Scientist: The target is the zinc-binding region of a Paenibacillus protein from the cytidine and deoxycytidylate deaminase family, and the binder is a 63-residue minibinder.

Target sequence: MMYIEEVLKLAVELADENEQSGRGGRYGAVLMMNGIIIATGTNDVTRNCDPTAHAEIQAIRTACHTLKITELKDCEMYASDEPCPMCMSAIRWSGINRIYYARPSEPGFQTEWNERAVFASLHPME

Starting binder: GKEEAYKLLKKFIAKLKKVRKEKGKLDPKEFMRLFNELSKEDQEKIRKMIKENPDLFTELLNQ

Here is the predicted structure of the unmutated complex.
């Protein structure tokens, strides 16, 4: 059984590795289905010359390409950081059921794990 | 051990590939149905292996 805290820690580790390697910003995302990691994503904006290549977007793209689908209902996303408005819209557009994040987008010392699920705001009208 | 879990994962991936080839896609419901056919012990072995190598699922499916 995969726990929320463990998966959020993994998303943060992906973010740190991405930054330390010089490939991009400190952002990571993990997409889960039925306790299985079906895709990961990191920030590749500079490397791909793509301003939309945020970690969350990359995870969605990878999962959809791999599975040959365009809807990700019954999936949960775990992000190192609170998704920006673009990524939040993409998450909703894809049908992802739940989003968890470790660090809020605002400045401050909130690098700790955030176990609270942002569930209601990620299920429009649910 | 890990060799047994990897072999189990590859067998599961092969089933997923067959469905994707036959239907042109792998819907989450079909994924979940096939995964739930495995014993809970086997499910946990797969979850653990993929957690330890997060890209493994996509790597195997895209081969």
């Amino acid at each position: 059984m995969m726990y929320i805290e463990e998966v959020l820690k993994l998303a943060v580790e992906l973010a740190d590795e991405n930054e330390q390697s010089g490939r991009g910003g400190r952002y990571g995302a993990v997409l889960m289905m039925n306790g299985i990691i079906i895709a990961t994503g990191t920030n590749d904006v500079t490397r791909n010359c793509d301003p939309t290549a945020h970690a969350e977007i990359q995870a969605i793209r990878t999962a959809c390409h791999t599975l040959k689908i365009t809807e990700l209902k019954d999936c949960e996303m775990y992000a190192s950081d609170e998704p920006c408005p673009m990524c939040m819209s993409a998450i909703r557009w894809s049908g992802i059921n739940r989003i968890y994040y470790a660090r809020p987008s605002e400045p401050g010392f909130q690098t700790e794990w955030n176990e609270r699920a942002v569930f209601a705001s990620l299920h429009p009208m649910e | 051990g890990k060799e047994e879990a990897y072999k189990l994962l590859k067998k599961f991936i092969a089933k997923l590939k067959k469905v994707r080839k036959e239907k042109g896609k792998l819907d989450p419901k079909e994924f979940m149905r096939l995964f739930n056919e495995l014993s809970k012990e086997d499910q946990e072995k797969i979850r653990k292996m993929i957690k330890e190598n997060p890209d493994l699922f996509t790597e195997l499916l895209n081969q």

Where is the site?

Colleague: It centres on the target's strand residues Met33 and Ile36 through Thr40, with the Asn34–Gly35 turn between them. On one side are helical Thr62, Thr66 and Leu67 and the loop bearing Lys68 and Ile69. On the other is the N-terminal helix, with Tyr3, Glu6 and Leu10. Every structure and outcome here comes from a prediction, so each is an informed guess and not a measurement.

Scientist: Each design is compared with the best so far, the incumbent, and every swap is in the binder. Would you expect Phe57→Trp to bind less well than the start?

Colleague: Yes, far weaker binding is predicted. Phe57, in the binder's fourth helix, rests on the target's Ile36, Ile38 and Leu67. With tryptophan, no reliable pose emerges. The larger ring probably cannot fit that hydrophobic patch.

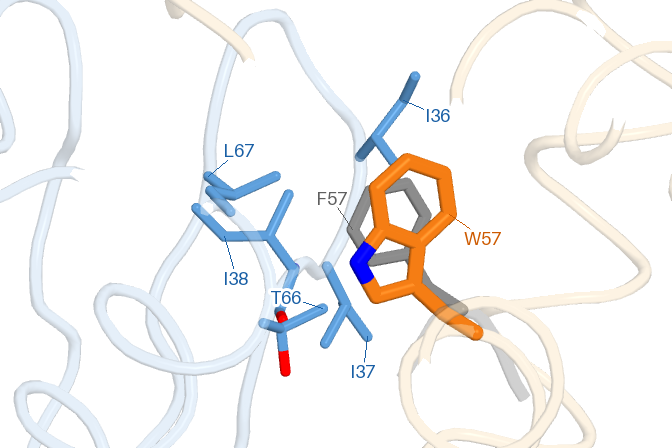
Phe57→Trp beside the target's Ile36, Ile38 and Leu67, with the old side chain gray, the new one orange and target residues blue. The close-ups each come from a single predicted structure, whose polar contacts are dashed; the text goes by what most predictions agree on, which may be fewer bonds.

Scientist: Suppose I claim that Thr58→Asp makes a better predicted binder. Do you agree?

Colleague: I disagree; it is predicted to bind much worse. Thr58, also in the fourth helix, sits against the target's Ala39 and Thr62, whereas the aspartate variant has no dependable placement. A likely reason is the cost of stripping water from a carboxylate where there is no positive partner.

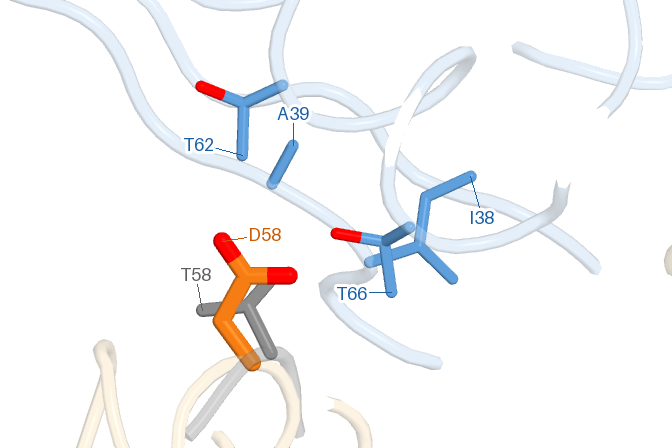
Thr58→Asp laid onto the earlier design's pose, near the target's Ala39 and Thr62.

Scientist: Any binding penalty from Leu26→Lys?

Colleague: Yes, a large one is predicted. Leu26, in the loop after the binder's first helix, touches the target's Leu67, and their backbones share a hydrogen bond. The lysine variant cannot be placed with confidence. Lysine has the same backbone groups, so I infer that leucine's side chain helps seat the loop.

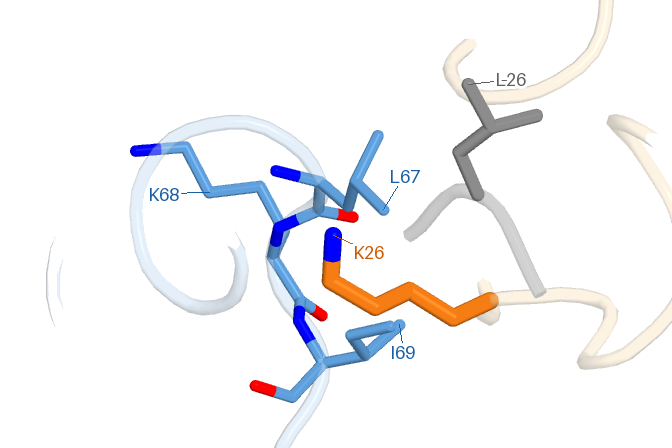
Leu26→Lys laid onto the earlier design's pose, near the target's Leu67, Lys68 and Ile69.

Scientist: Briefly, what does Arg20→Gly do to binding?

Colleague: It impairs predicted binding severely. From the first helix, Arg20 hydrogen-bonds to the backbone of the target's Thr66 and lies along Lys68. Glycine leaves the pose uncertain. It has no side chain for either job, and may also loosen the helix.

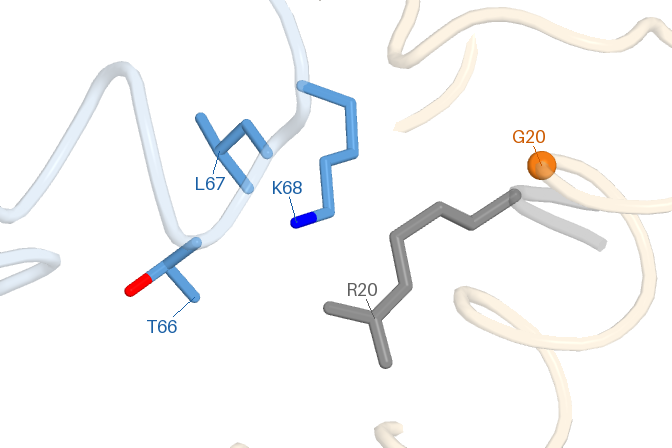
Arg20→Gly laid onto the earlier design's pose, near the target's Thr66 and Lys68.

Scientist: What is your verdict on Asp27→Asn?

Colleague: Unfavourable; predicted binding goes down. Either residue only grazes the target's Ile69 from the binder's loop, and the binder's Asn62 even gains packing against the target's Thr66. The contacts don't explain the drop. Perhaps the negative charge helps stabilize the start of the second helix.

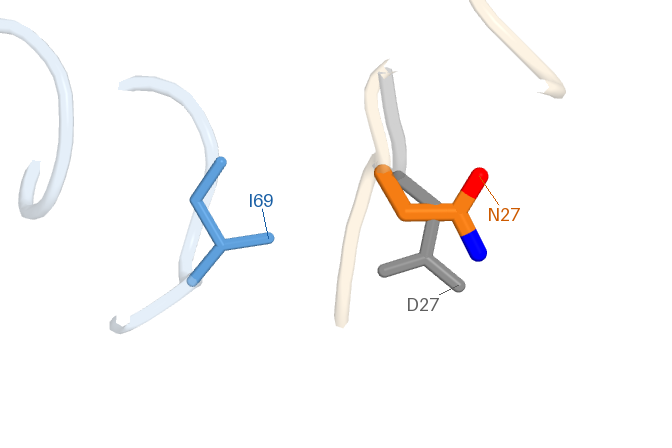
Asp27→Asn beside the target's Ile69.

Scientist: Is weaker binding predicted with Met49→Ile?

Colleague: No, comparable binding is expected. Neither side chain at this third-helix position makes lasting contact with the target, so the hydrophobic exchange seems to matter little. The starting design remains the incumbent.

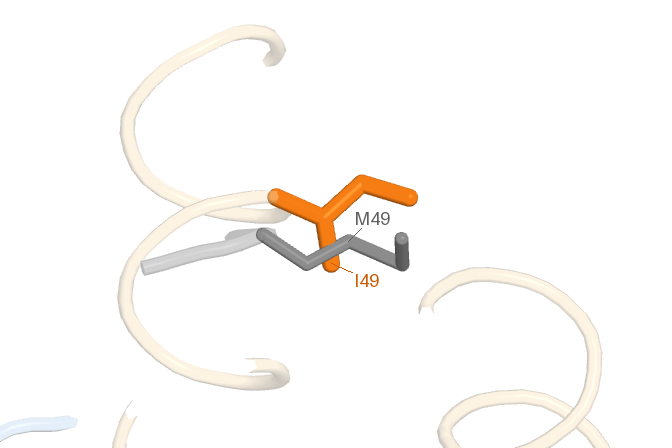
Met49→Ile, with no target residue close enough to be drawn.

Scientist: Say I claim that Leu26→Met beats the incumbent. Agree or disagree?

Colleague: Disagree; predicted binding is far worse. In place of leucine's packing and backbone bond with the target's Leu67, there is again no trustworthy pose. Methionine is hydrophobic, so charge alone cannot explain both results here. Lysine and methionine are both long and unbranched, which suggests that leucine's compact, branched shape matters.

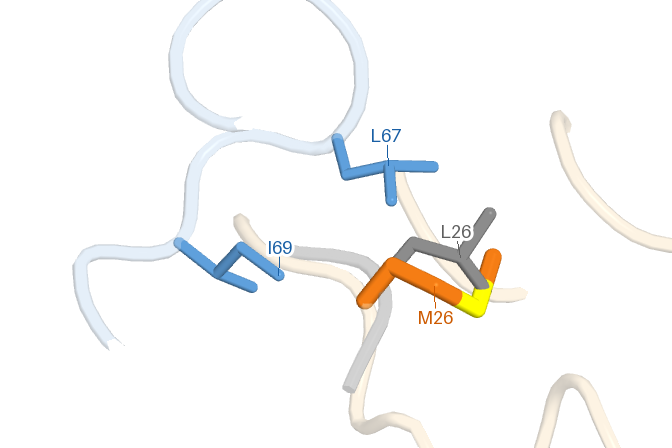
Leu26→Met beside the target's Leu67 and Ile69.

Scientist: Does Phe31→Ile carry a binding penalty?

Colleague: None; the prediction is a bonus. In the second helix, Phe31 contacts the target's Met33 and Ile36, while Ile31 contacts Met33 and Leu67. The binder's Met32 shifts from the target's Asp74 toward Met33, and the binder's Arg47 and Ile50 stop packing against Ile36. The smaller, branched side chain may let the helix settle more comfortably on the hydrophobic surface. This design becomes the incumbent.

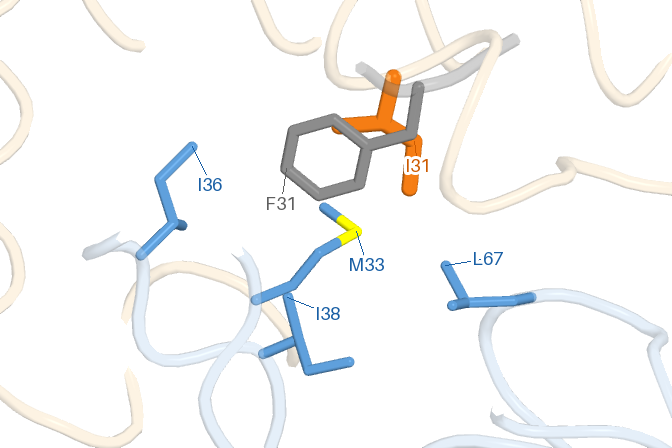
Phe31→Ile among the target's Met33, Ile36, Ile38 and Leu67.

Scientist: Ile50→Leu and binding?

Colleague: Improved, by prediction. Ile50, in the third helix, leans on the target's Ile37, yet Leu50 only brushes Ile36 and Ile37, so the contacts don't account for the gain. Leucine generally suits helices better, which could help. Leu50 joins Ile31 in the incumbent.

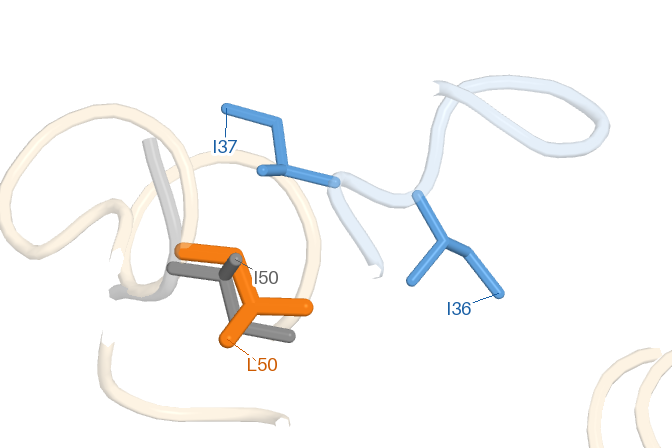
Ile50→Leu beside the target's Ile36 and Ile37.

Scientist: How would you judge Lys29→Glu together with Lys51→Leu?

Colleague: Favourably; expected binding goes up. Position 29, in the second helix, has no persistent target contact either way. Lys51, in the third, forms a salt bridge with the target's Glu6 and touches Ile37. Leu51 keeps only the Ile37 contact, while the binder's Glu44 gains a hydrogen bond to the target's Tyr3. A hydrophobic side chain on Ile37 may be worth more than the salt bridge, but neither swap appears alone, so the credit cannot be divided. Both enter the incumbent.

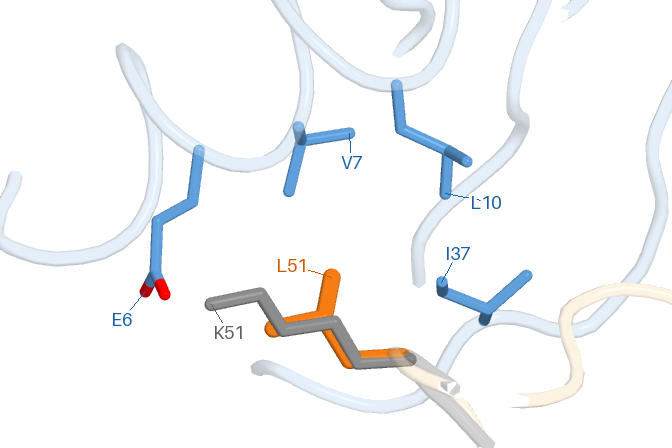
Lys51→Leu near the target's Glu6, Val7, Leu10 and Ile37.

Scientist: Would you expect Arg20→Gln plus Phe57→Tyr to bind less well than the incumbent?

Colleague: Yes, much weaker binding is predicted. Gln20 keeps the hydrogen bond to the target's Thr66 backbone but loses arginine's contact with Lys68. Tyr57 keeps phenylalanine's contacts with Ile36 and Ile38 and adds Leu67, while the binder's Thr58 loses touch with Thr66. Glutamine may be too short, or tyrosine's hydroxyl may be unwelcome among hydrophobic residues. This design cannot separate the two, and neither swap is kept.

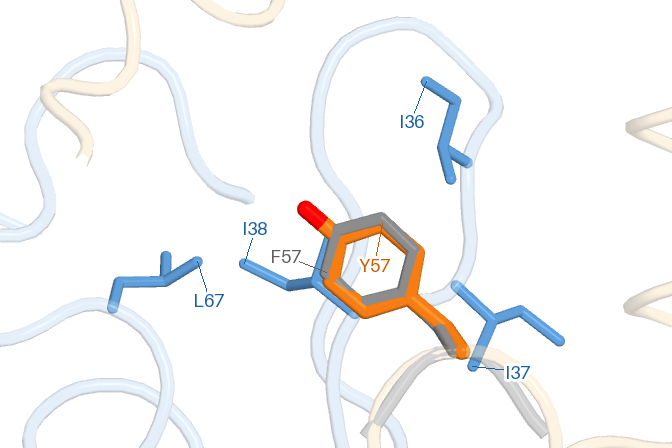
Phe57→Tyr beside the target's Ile36, Ile37, Ile38 and Leu67.

Scientist: If I claim that Asp27→Glu improves predicted binding, do you agree?

Colleague: No; the two are predicted to be about equal. Glutamate, like aspartate, just skims the target's Ile69. Since asparagine fares worse, the negative charge may matter more than side-chain length. Asp27 stays.

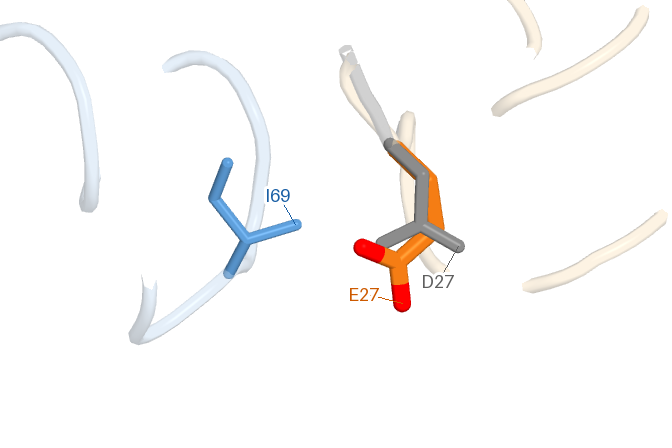
Asp27→Glu beside the target's Ile69.

Scientist: Is there a binding cost to Glu30→Asp?

Colleague: None is predicted, and no benefit either. Neither acid at this second-helix position steadily engages the target. The binder's Pro28 loses its contact with the target's Ile69, apparently without consequence. The incumbent stands.

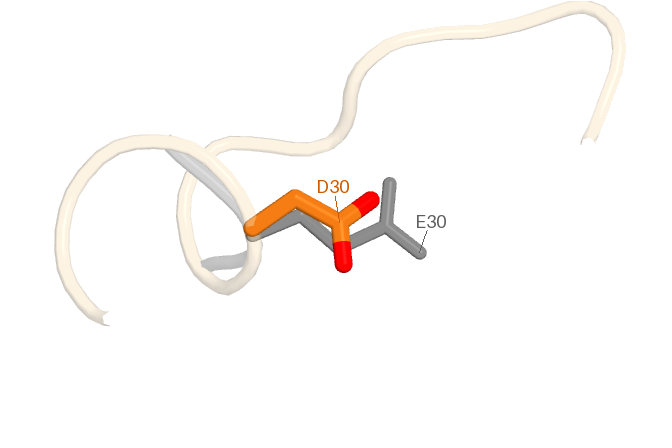
Glu30→Asp, with no target residue close enough to be drawn.

Scientist: In short, what do Gly1→Ser and Arg47→Lys together do to binding?

Colleague: Essentially nothing, according to the prediction. The binder's first residue has no regular target contact in either form. Arg47, in the third helix, hydrogen-bonds to the backbone of the target's Asn34 and lies against Gly35. Lysine keeps only the Gly35 contact, so that bond seems dispensable, at least in this pairing. Neither swap is carried forward.

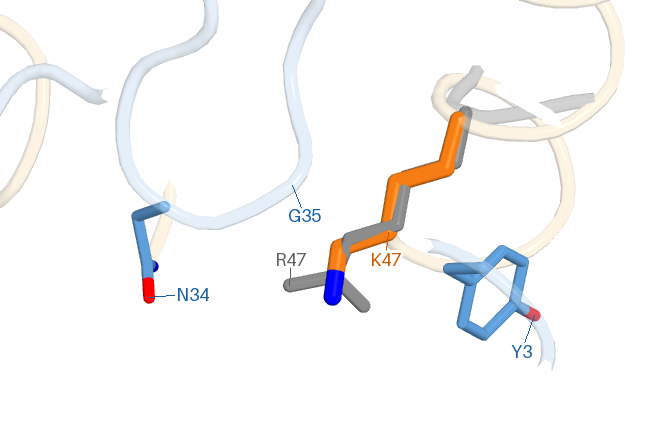
Arg47→Lys near the target's Tyr3, Asn34 and Gly35.

Scientist: And your verdict on Lys7→Glu?

Colleague: Neutral; predicted binding is flat. This first-helix position makes no sustained target contact before or after, which probably explains why reversing its charge matters so little. Lys7 stays.

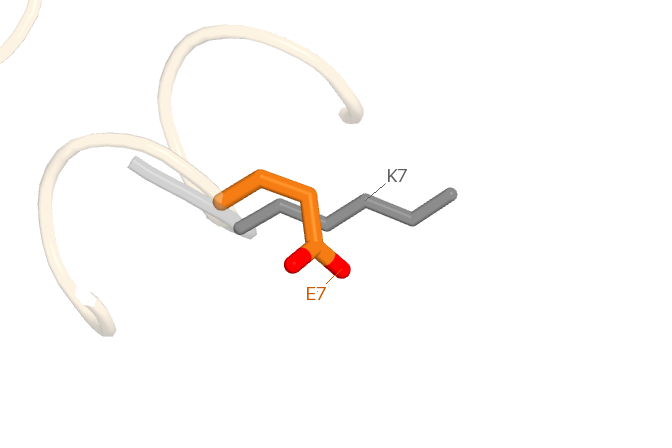
Lys7→Glu, with no target residue close enough to be drawn.

Scientist: Is weaker binding expected from Leu8→Val with Leu61→Met?

Colleague: No, similar binding is predicted. Position 8, in the first helix, stays out of steady contact, and Met61, in the fourth, covers the target's Thr66 as leucine does. The binder's Phe57 trades the target's Ile36 for Leu67, while its Pro54 loses Ile37 and its Thr58 loses Thr66. The rearrangement brings no evident net gain, so the incumbent is unchanged.

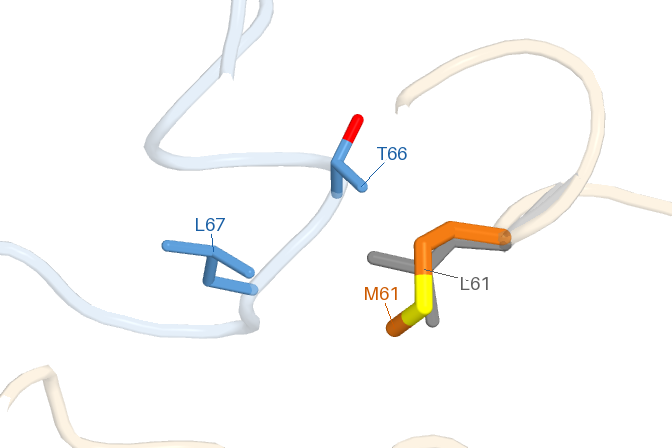
Leu61→Met beside the target's Thr66 and Leu67.

Scientist: Which design is best overall?

Colleague: The one carrying Lys29→Glu, Phe31→Ile, Ile50→Leu and Lys51→Leu. It is predicted to bind far better than the start, with a confidently modelled interface.

Final binder: GKEEAYKLLKKFIAKLKKVRKEKGKLDPEEIMRLFNELSKEDQEKIRKMLLENPDLFTELLNQ

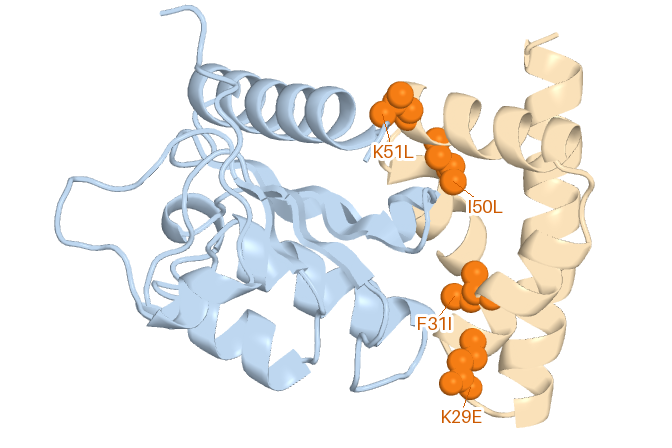
The whole final complex, with the target pale blue, the binder pale orange and side chains that differ from the start as orange spheres.

Scientist: So what does this target want from a binder?

Colleague: The predictions favor well-fitted hydrophobic side chains over its strands and Leu67. That means the binder's Phe57 on Ile36 and Ile38, Leu26 on Leu67, and Ile31 on Met33 and Leu67. They also favor leucine at binder position 50 and, as a pair with Glu29, at position 51 against Ile37.

Around that core, they favor Arg20 reaching the target's Thr66 backbone and Lys68, a small uncharged Thr58 against Ala39 and Thr62, and an acid at binder position 27. The final model also has hydrogen bonds from the binder's Glu44 to Tyr3, Asp55 to Thr40 and Asn62 to Thr66, though no swap probes them.

The predictions argue against tryptophan at binder position 57, aspartate at 58, long unbranched side chains at 26, glycine at 20, asparagine at 27, and Gln20 combined with Tyr57. Positions off the interface, such as 7, 30 and 49, tolerate the swaps tried but gain nothing from them.